An isoleucine sits on a strand of the target with two things to offer a partner: a greasy side chain to lean on and a backbone free to hydrogen bond. The target is the epsilon subunit of F1 ATP synthase from the Patescibacteria group, and the binder is a 72-residue miniprotein. All the structures here are computed, and every outcome is a prediction made from the modelled interface, with nothing measured.

The target sequence: MNKLSLKIITIDKIAFEGEAIAVTVPAKDGLITVYANHTPLISVLSSGVISVKKENEEKTDFKISEGVLEVRQGSNVLVLTDKAEVLIKAS

The starting binder: SEAARIIEEFAARARAVERGQPVLIPELLDADGRMVPADPEHPAFQRILRILARLVRKVEELRRREERRRRQ

In silico complex, binder last:
């Protein structure tokens, strides 16, 4: 199964850096789910929850403030936000 | 810090688009979730620029606070 590379960047740290099968983000109009090989795009993110799905169906959730999503060629996904907090099920 | 550099580099790339340099990806999602070409005049791109400017200001404020704390 193809994987994407995800970084979640806040103003003071890299909140997440790793591989994922899918990432679901709170875009302005609703949720967008990004898999490997997704078409490149840039989008505004609302405050809400990012869900990171890993290979064995494990999920890690982050509560974020408003931000920006960039999906780059080569399955590189970048999130920039003010704050990112791991919800409940920290690894 | 690396996080600060990533934010500052992205903001610089976005501002380069305003100067006509095609340094960002070509697709943008507008408020309705439709893909449109990235365009510095599009309201969605302007929103991205405002968010990035805010993030850069916060990075600078954190840097100043840390410098003051270390001096005292």
């Amino acid at each position: 199964m193809n994987k994407l590379s995800l970084k979640i960047i806040t103003i003071d740290k890299i909140a997440f850096e790793g591989e994922a099968i899918a990432v679901t983000v709170p875009a302005k109009d609703g949720l967008i789910t990004v898999y490997a090989n997704h078409t490149p795009l840039i989008s505004v993110l609302s405050s809400g929850v990012i869900s990171v799905k890993k290979e064995n169906e494990e999920k890690t959730d982050f509560k974020i403030s408003e931000g920006v999503l960039e999906v780059r060629q080569g399955s590189n996904v970048l999130v920039l936000t003010d704050k990112a907090e791991v919800l409940i099920k920290a690894s | 810090s690396e996080a600060a550099r990533i934010i500052e580099e992205f903001a610089a790339r976005a501002r380069a688009v305003e100067r006509g340099q095609p340094v960002l990806i070509p697709e943008l999602l507008d408020a309705d979730g439709r893909m449109v070409p990235a365009d510095p005049e599009h309201p969605a791109f302007q929103r991205i620029l405002r968010i990035l400017a805010r993030l850069v200001r916060k990075v600078e404020e954190l840097r100043r606070r840390e410098e003051r704390r270390r001096r005292q």

That isoleucine is the target's I42. The binder meets it with a loop and a short strand, while two helices cover the neighbouring surface, a hydrophobic patch around target I9, I11, V68 and L80 bordered by the acids E66, E70 and D82. Each mutant is built on the current lead, the best design so far, and compared with it.

With L52K, predicted binding drops sharply. Binder L52, in the second helix, only grazes target V68 and L80, and with lysine there the model finds no reliable way to dock the binder. A charge is probably hard to accommodate beside those hydrophobic side chains. The starting design remains the lead.

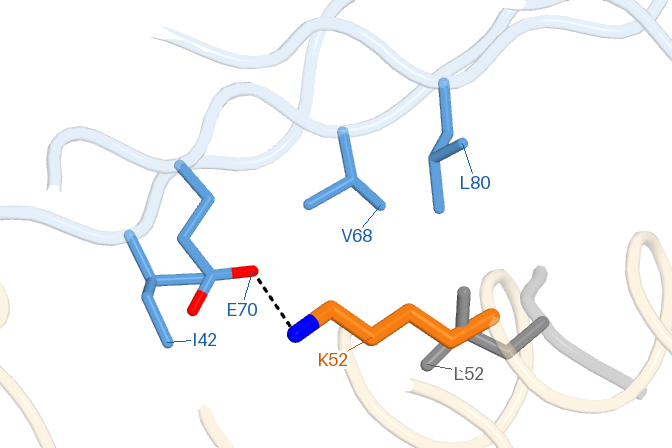
L52K near target I42, V68, E70 and L80, with the old side chain in gray, the new one in orange and target residues in blue. Here and below, any dashes link polar atoms that lie close in one sampled model; the text goes by what most predictions agree on, which may be fewer bonds.

Should L52A be made, recognition of the target is expected to continue about unaltered. Alanine gives up the light touch on V68 and L80 and keeps no consistent contact of its own. Taken with the lysine result, this suggests that position 52 can spare bulk more easily than it can accept charge. Leucine stays.

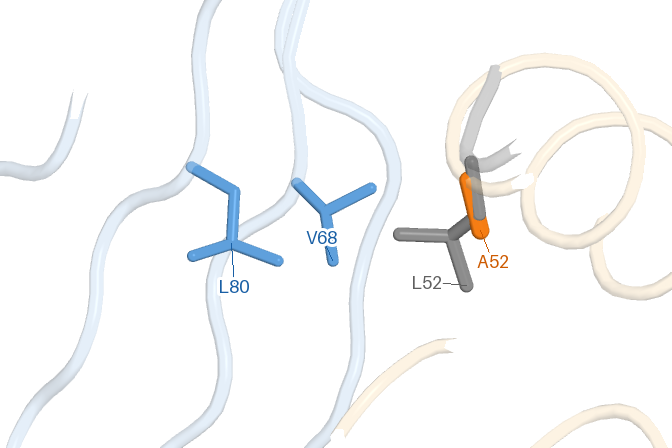
L52A with target V68 and L80.

The K58M mutant should, by the prediction, bind less avidly than the current lead. Binder K58, further along the same helix, rests against target I11 and D82 and forms a salt bridge with D82. Methionine preserves the packing but cannot pair with an acid, so the charge is the likely missing ingredient. A backbone hydrogen bond from binder L29 to target I42 also disappears, and the replacement is dropped.

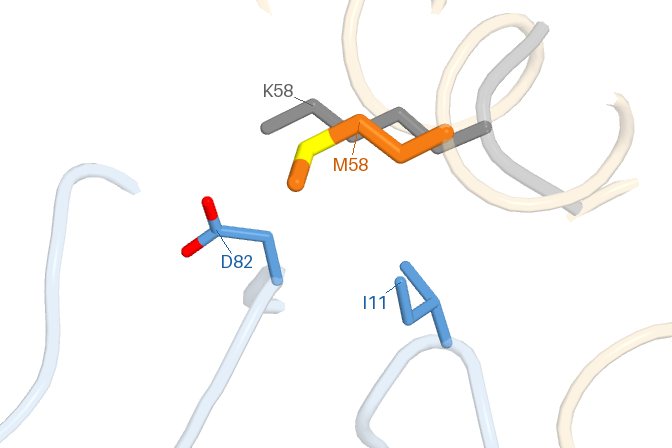
K58M with target I11 and D82.

What R13K does to modelled binding is weaken it. In the first helix, binder R13 makes a salt bridge with target E70, despite lying near the positive R72. Lysine has the same charge yet holds no lasting contact. Arginine's longer reach and broad, flat tip seem to be what E70 needs, so it stays.

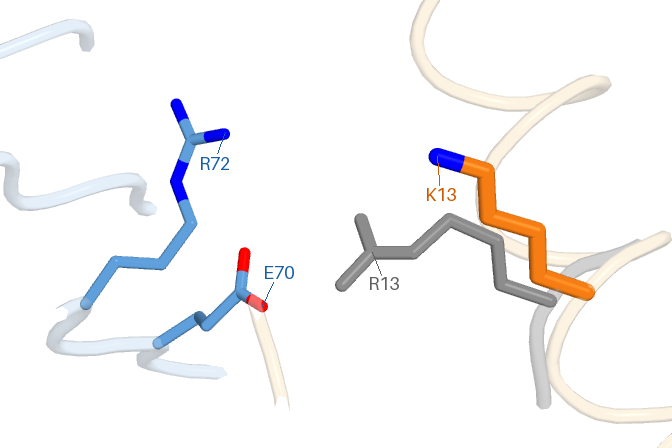
R13K with target E70 and R72.

As long as D32E is included, the binder is predicted to outbind the current lead. Binder D32 sits in a loop close to target D29, one negative charge facing another. Glutamate only brushes D29, and its extra carbon may let the charge swing clear. Binder P26 also settles against target P40 and L41. This mutant becomes the lead.

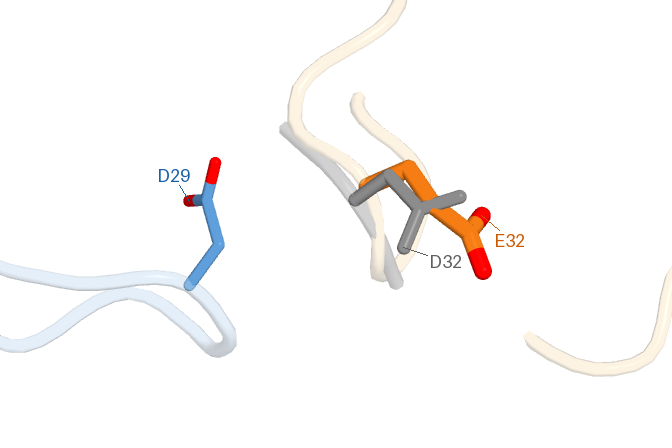
D32E with target D29.

I7L probably impairs binding, and by a wide computed margin. Binder I7, in the first helix, nestles against target I9 and I11, whereas leucine leaves both and reaches L80. Further away, binder L29 loses its backbone bond to I42, M35 comes off L41 and P26 comes off E70. The two side chains are the same size but branch at different points, which suggests a fit sensitive to shape. Isoleucine is kept.

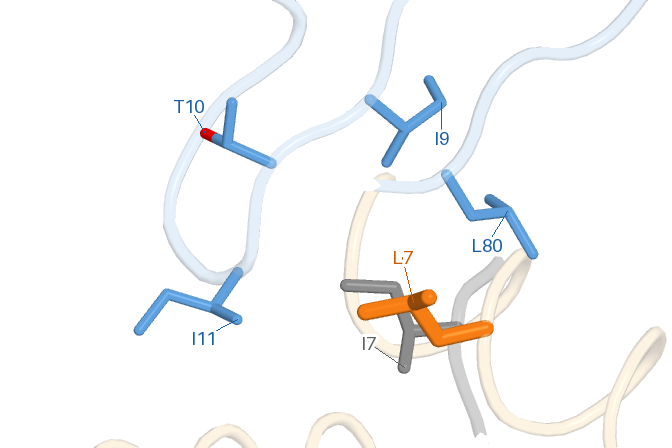
I7L with target I9, T10, I11 and L80.

Given L28K, predicted binding falls. Binder L28, on the short first strand, lies against target I42, and lysine finds no stable partner. Its neighbours E27 and L29 both lose their backbone hydrogen bonds to I42, and P26 leaves P40. A hydrophobic side chain here may help hold the strand in position for pairing. The lead is unchanged.

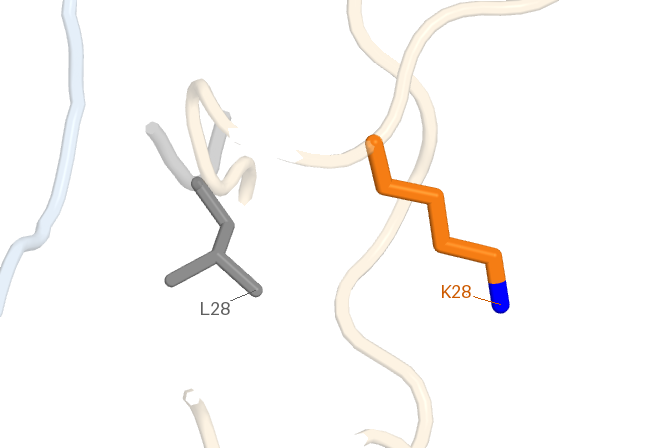
L28K, with the old binder laid onto the new pose and no target residue close enough to draw.

Should I25M be made, recognition is predicted to improve. Binder I25, in the loop before that strand, sits against target I42, while the more flexible methionine just skims it. A looser contact does not explain the gain, but M25 is carried forward in the new lead.

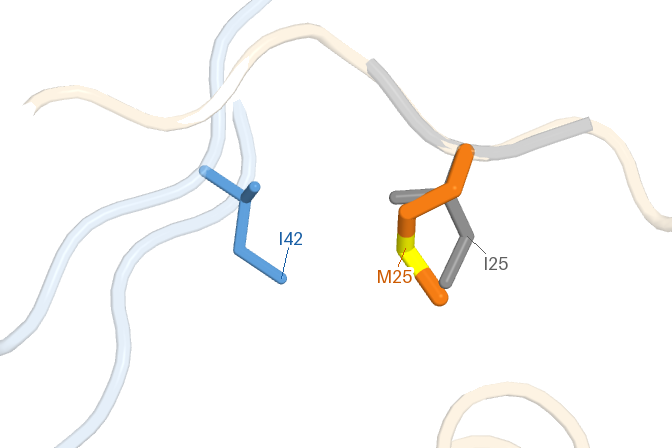
I25M with target I42.

The I48V mutant is expected to bind about as well as the current lead. From the second helix, binder I48 touches target I42, V44 and V68, and the smaller valine retains only V68. Elsewhere, binder M25 and P26 close in on I42 and L29 meets I32, while P26 leaves E70 and L52 leaves V68. The gains and losses may roughly cancel. The lead keeps I48.

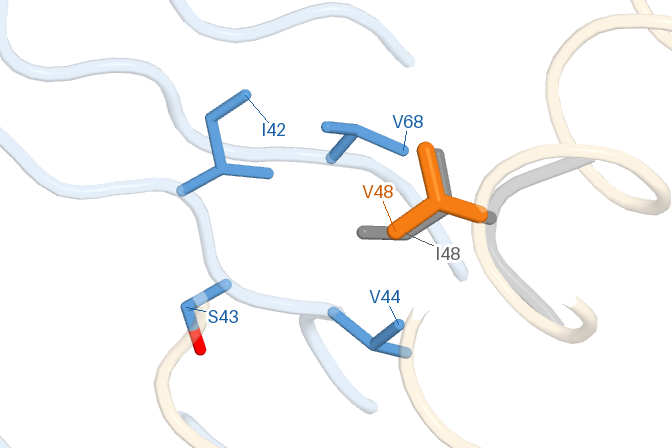
I48V with target I42, S43, V44 and V68.

What A14I, M25I, M35L and A44V do together to predicted binding is strengthen it. In the first helix, binder A14 has no regular contact, and isoleucine just reaches target I42. Position 25 returns to isoleucine and to fuller contact with I42. On the second strand, L35 lies against target L41 as methionine did, and in the second helix, binder V44 grazes the target's own V44 as alanine did. Binder P26 gains I42 and loses E70.

A snugger hydrophobic fit around I42 is a plausible reason, but no single replacement can take the credit, and the return to I25 cannot be judged separately. All four pass into the new lead.

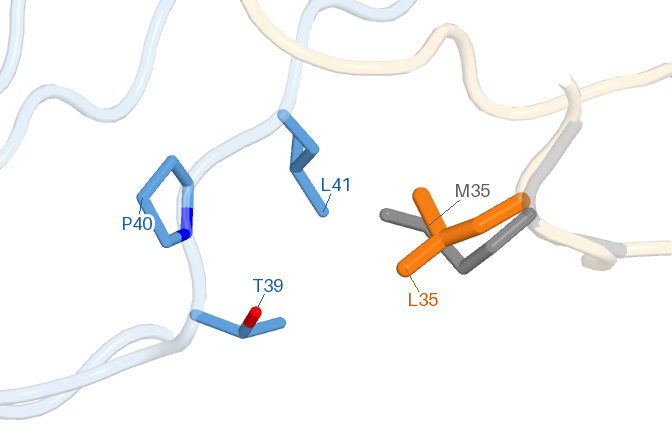
M35L, one of the four replacements, with target T39, P40 and L41.

As long as R47Q is included, the binder is predicted to underperform the current lead. Binder R47, in the second helix, leans on target V44 and forms a salt bridge with E66, at the price of sitting near the positive K28. Glutamine keeps V44 and hydrogen bonds to K28, but the bridge goes, as does binder L52's contact with V68. The pairing with E66 appears to be worth more than relief from the repulsion, and R47 stays.

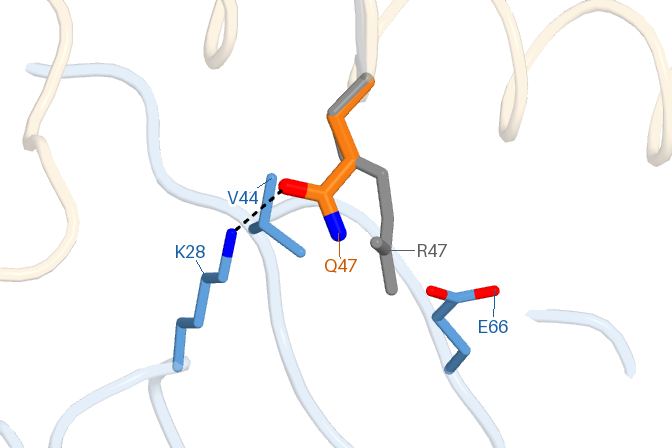
R47Q with target K28, V44 and E66.

R54N probably makes little difference to computed binding. Binder R54, two helical turns on, forms salt bridges with target E66 and D82 and a hydrogen bond to the backbone of E66. The short asparagine scarcely reaches E66. The contacts would suggest a loss, though R47 and K58 may already serve these acids well enough. The lead retains R54.

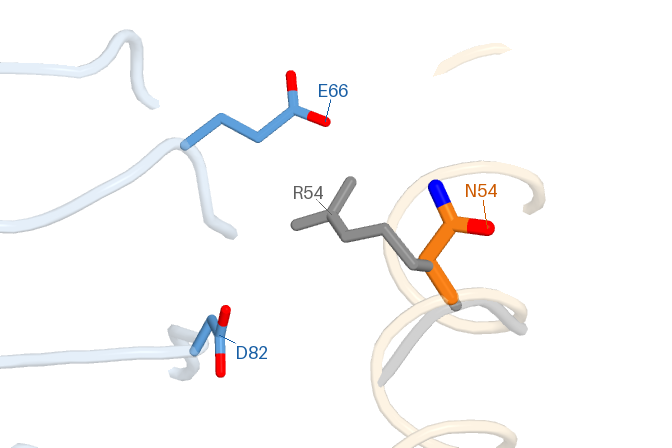
R54N with target E66 and D82.

With P26Q, modelled binding drops steeply. Binder P26, in the loop, now fits against target P40, L41 and I42, and glutamine holds on to P40 alone. Binder L35 also parts from L41, and I48 from I42. Proline's rigid, nonpolar ring likely both shapes the loop and matches this hydrophobic stretch, so it remains.

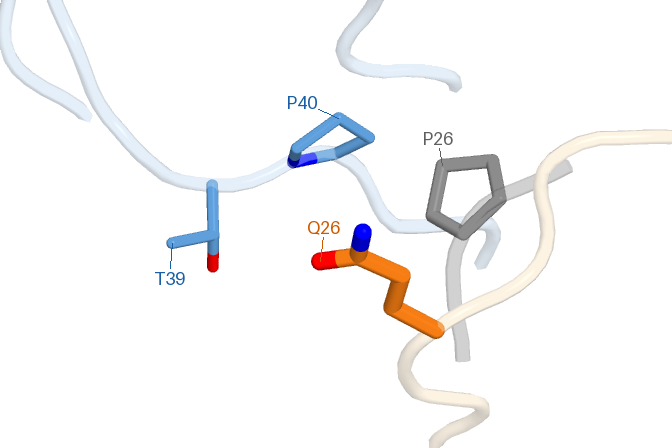
P26Q with target T39 and P40, the old binder laid onto the new pose.

Should L55F be made, recognition is predicted to deteriorate badly. Binder L55, in the second helix, sits on target L80, T81 and D82. Phenylalanine keeps these and adds I11, and binder I7 picks up L80. However, binder I25 loses I42, L35 loses L41 and I51 loses G67. The larger ring may wedge the binder away from its other footholds. Leucine stays.

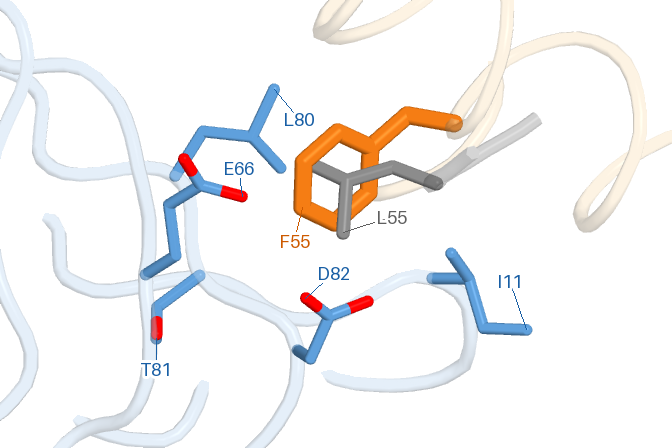
L55F with target I11, E66, L80, T81 and D82.

The L29A mutant is expected to bind far less avidly than the current lead. On the first strand, binder L29 covers target I32 and S43 while its backbone bonds to I42. Alanine keeps that bond and touches L41, but abandons I32 and S43, and binder I25 and L35 slip off I42 and L41. Backbone pairing seems to need the support of a sizeable side chain, and L29 is retained.

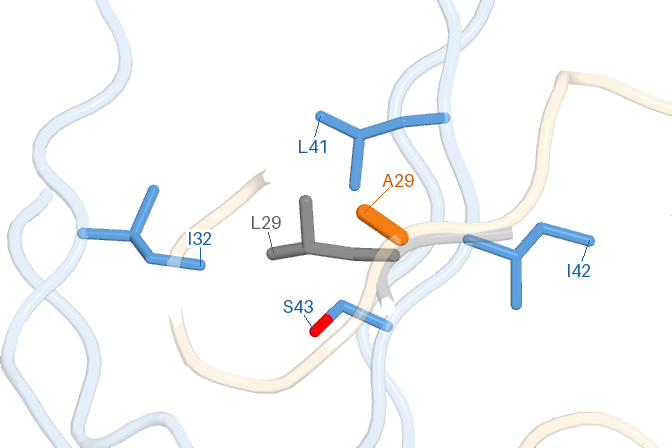
L29A with target I32, L41, I42 and S43.

What I7A does to predicted binding is weaken it greatly. Alanine removes most of the side chain that meets target I9 and I11, and no dependable bound arrangement emerges. Since leucine also fares poorly, this spot appears to need both isoleucine's bulk and its shape. The lead stands.

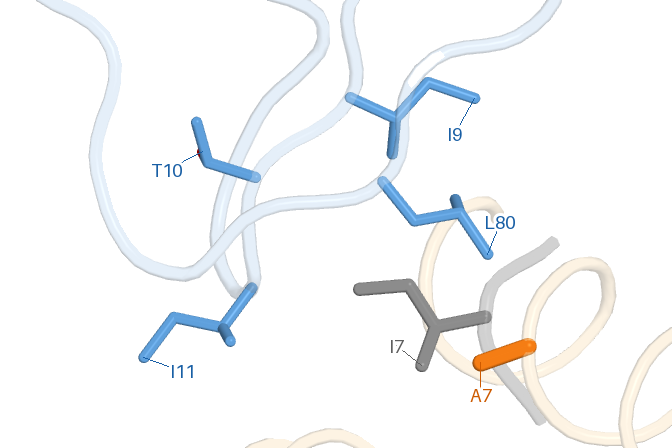
I7A with target I9, T10, I11 and L80.

The best design overall carries A14I, D32E, M35L and A44V, with position 25 back at its original isoleucine. It is predicted to bind far better than the start, through a confidently modelled interface.

Its sequence: SEAARIIEEFAARIRAVERGQPVLIPELLDAEGRLVPADPEHPVFQRILRILARLVRKVEELRRREERRRRQ

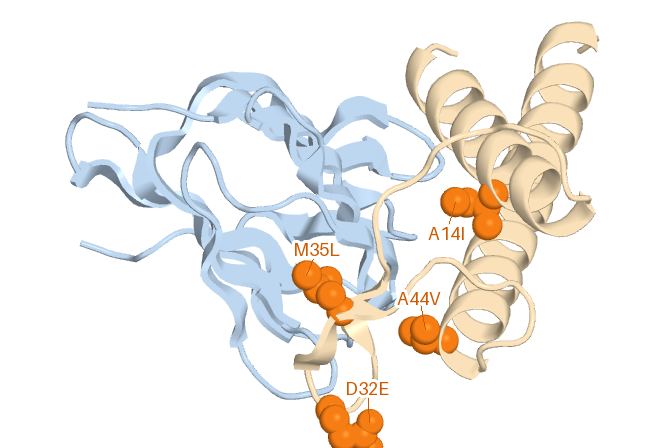
The whole final complex, with the target in pale blue, the binder in pale orange and the side chains that differ from the start as orange spheres.

For this target, the predictions favor a binder that pairs its backbone with I42 and surrounds that stretch with nonpolar side chains: proline at binder position 26 and leucines at 28 and 29. On the helices, they favor isoleucine at 7 against target I9 and I11, and leucine at 55 against L80. Binder F10 and I51 also lie on the hydrophobic patch, though neither is tested. Around the rim, they favor R13 facing target E70, R47 facing E66 and K58 facing D82, with glutamate preferred to aspartate at 32, near target D29.

There appears to be room for a smaller side chain at binder position 48, 52 or 54, each tried separately. The changes the predictions discourage are lysine at 28 or 52, glutamine in place of the loop proline, alanine at 7 or 29, leucine at 7, an aromatic ring at 55, and the loss of the salt bridges made by 13, 47 and 58.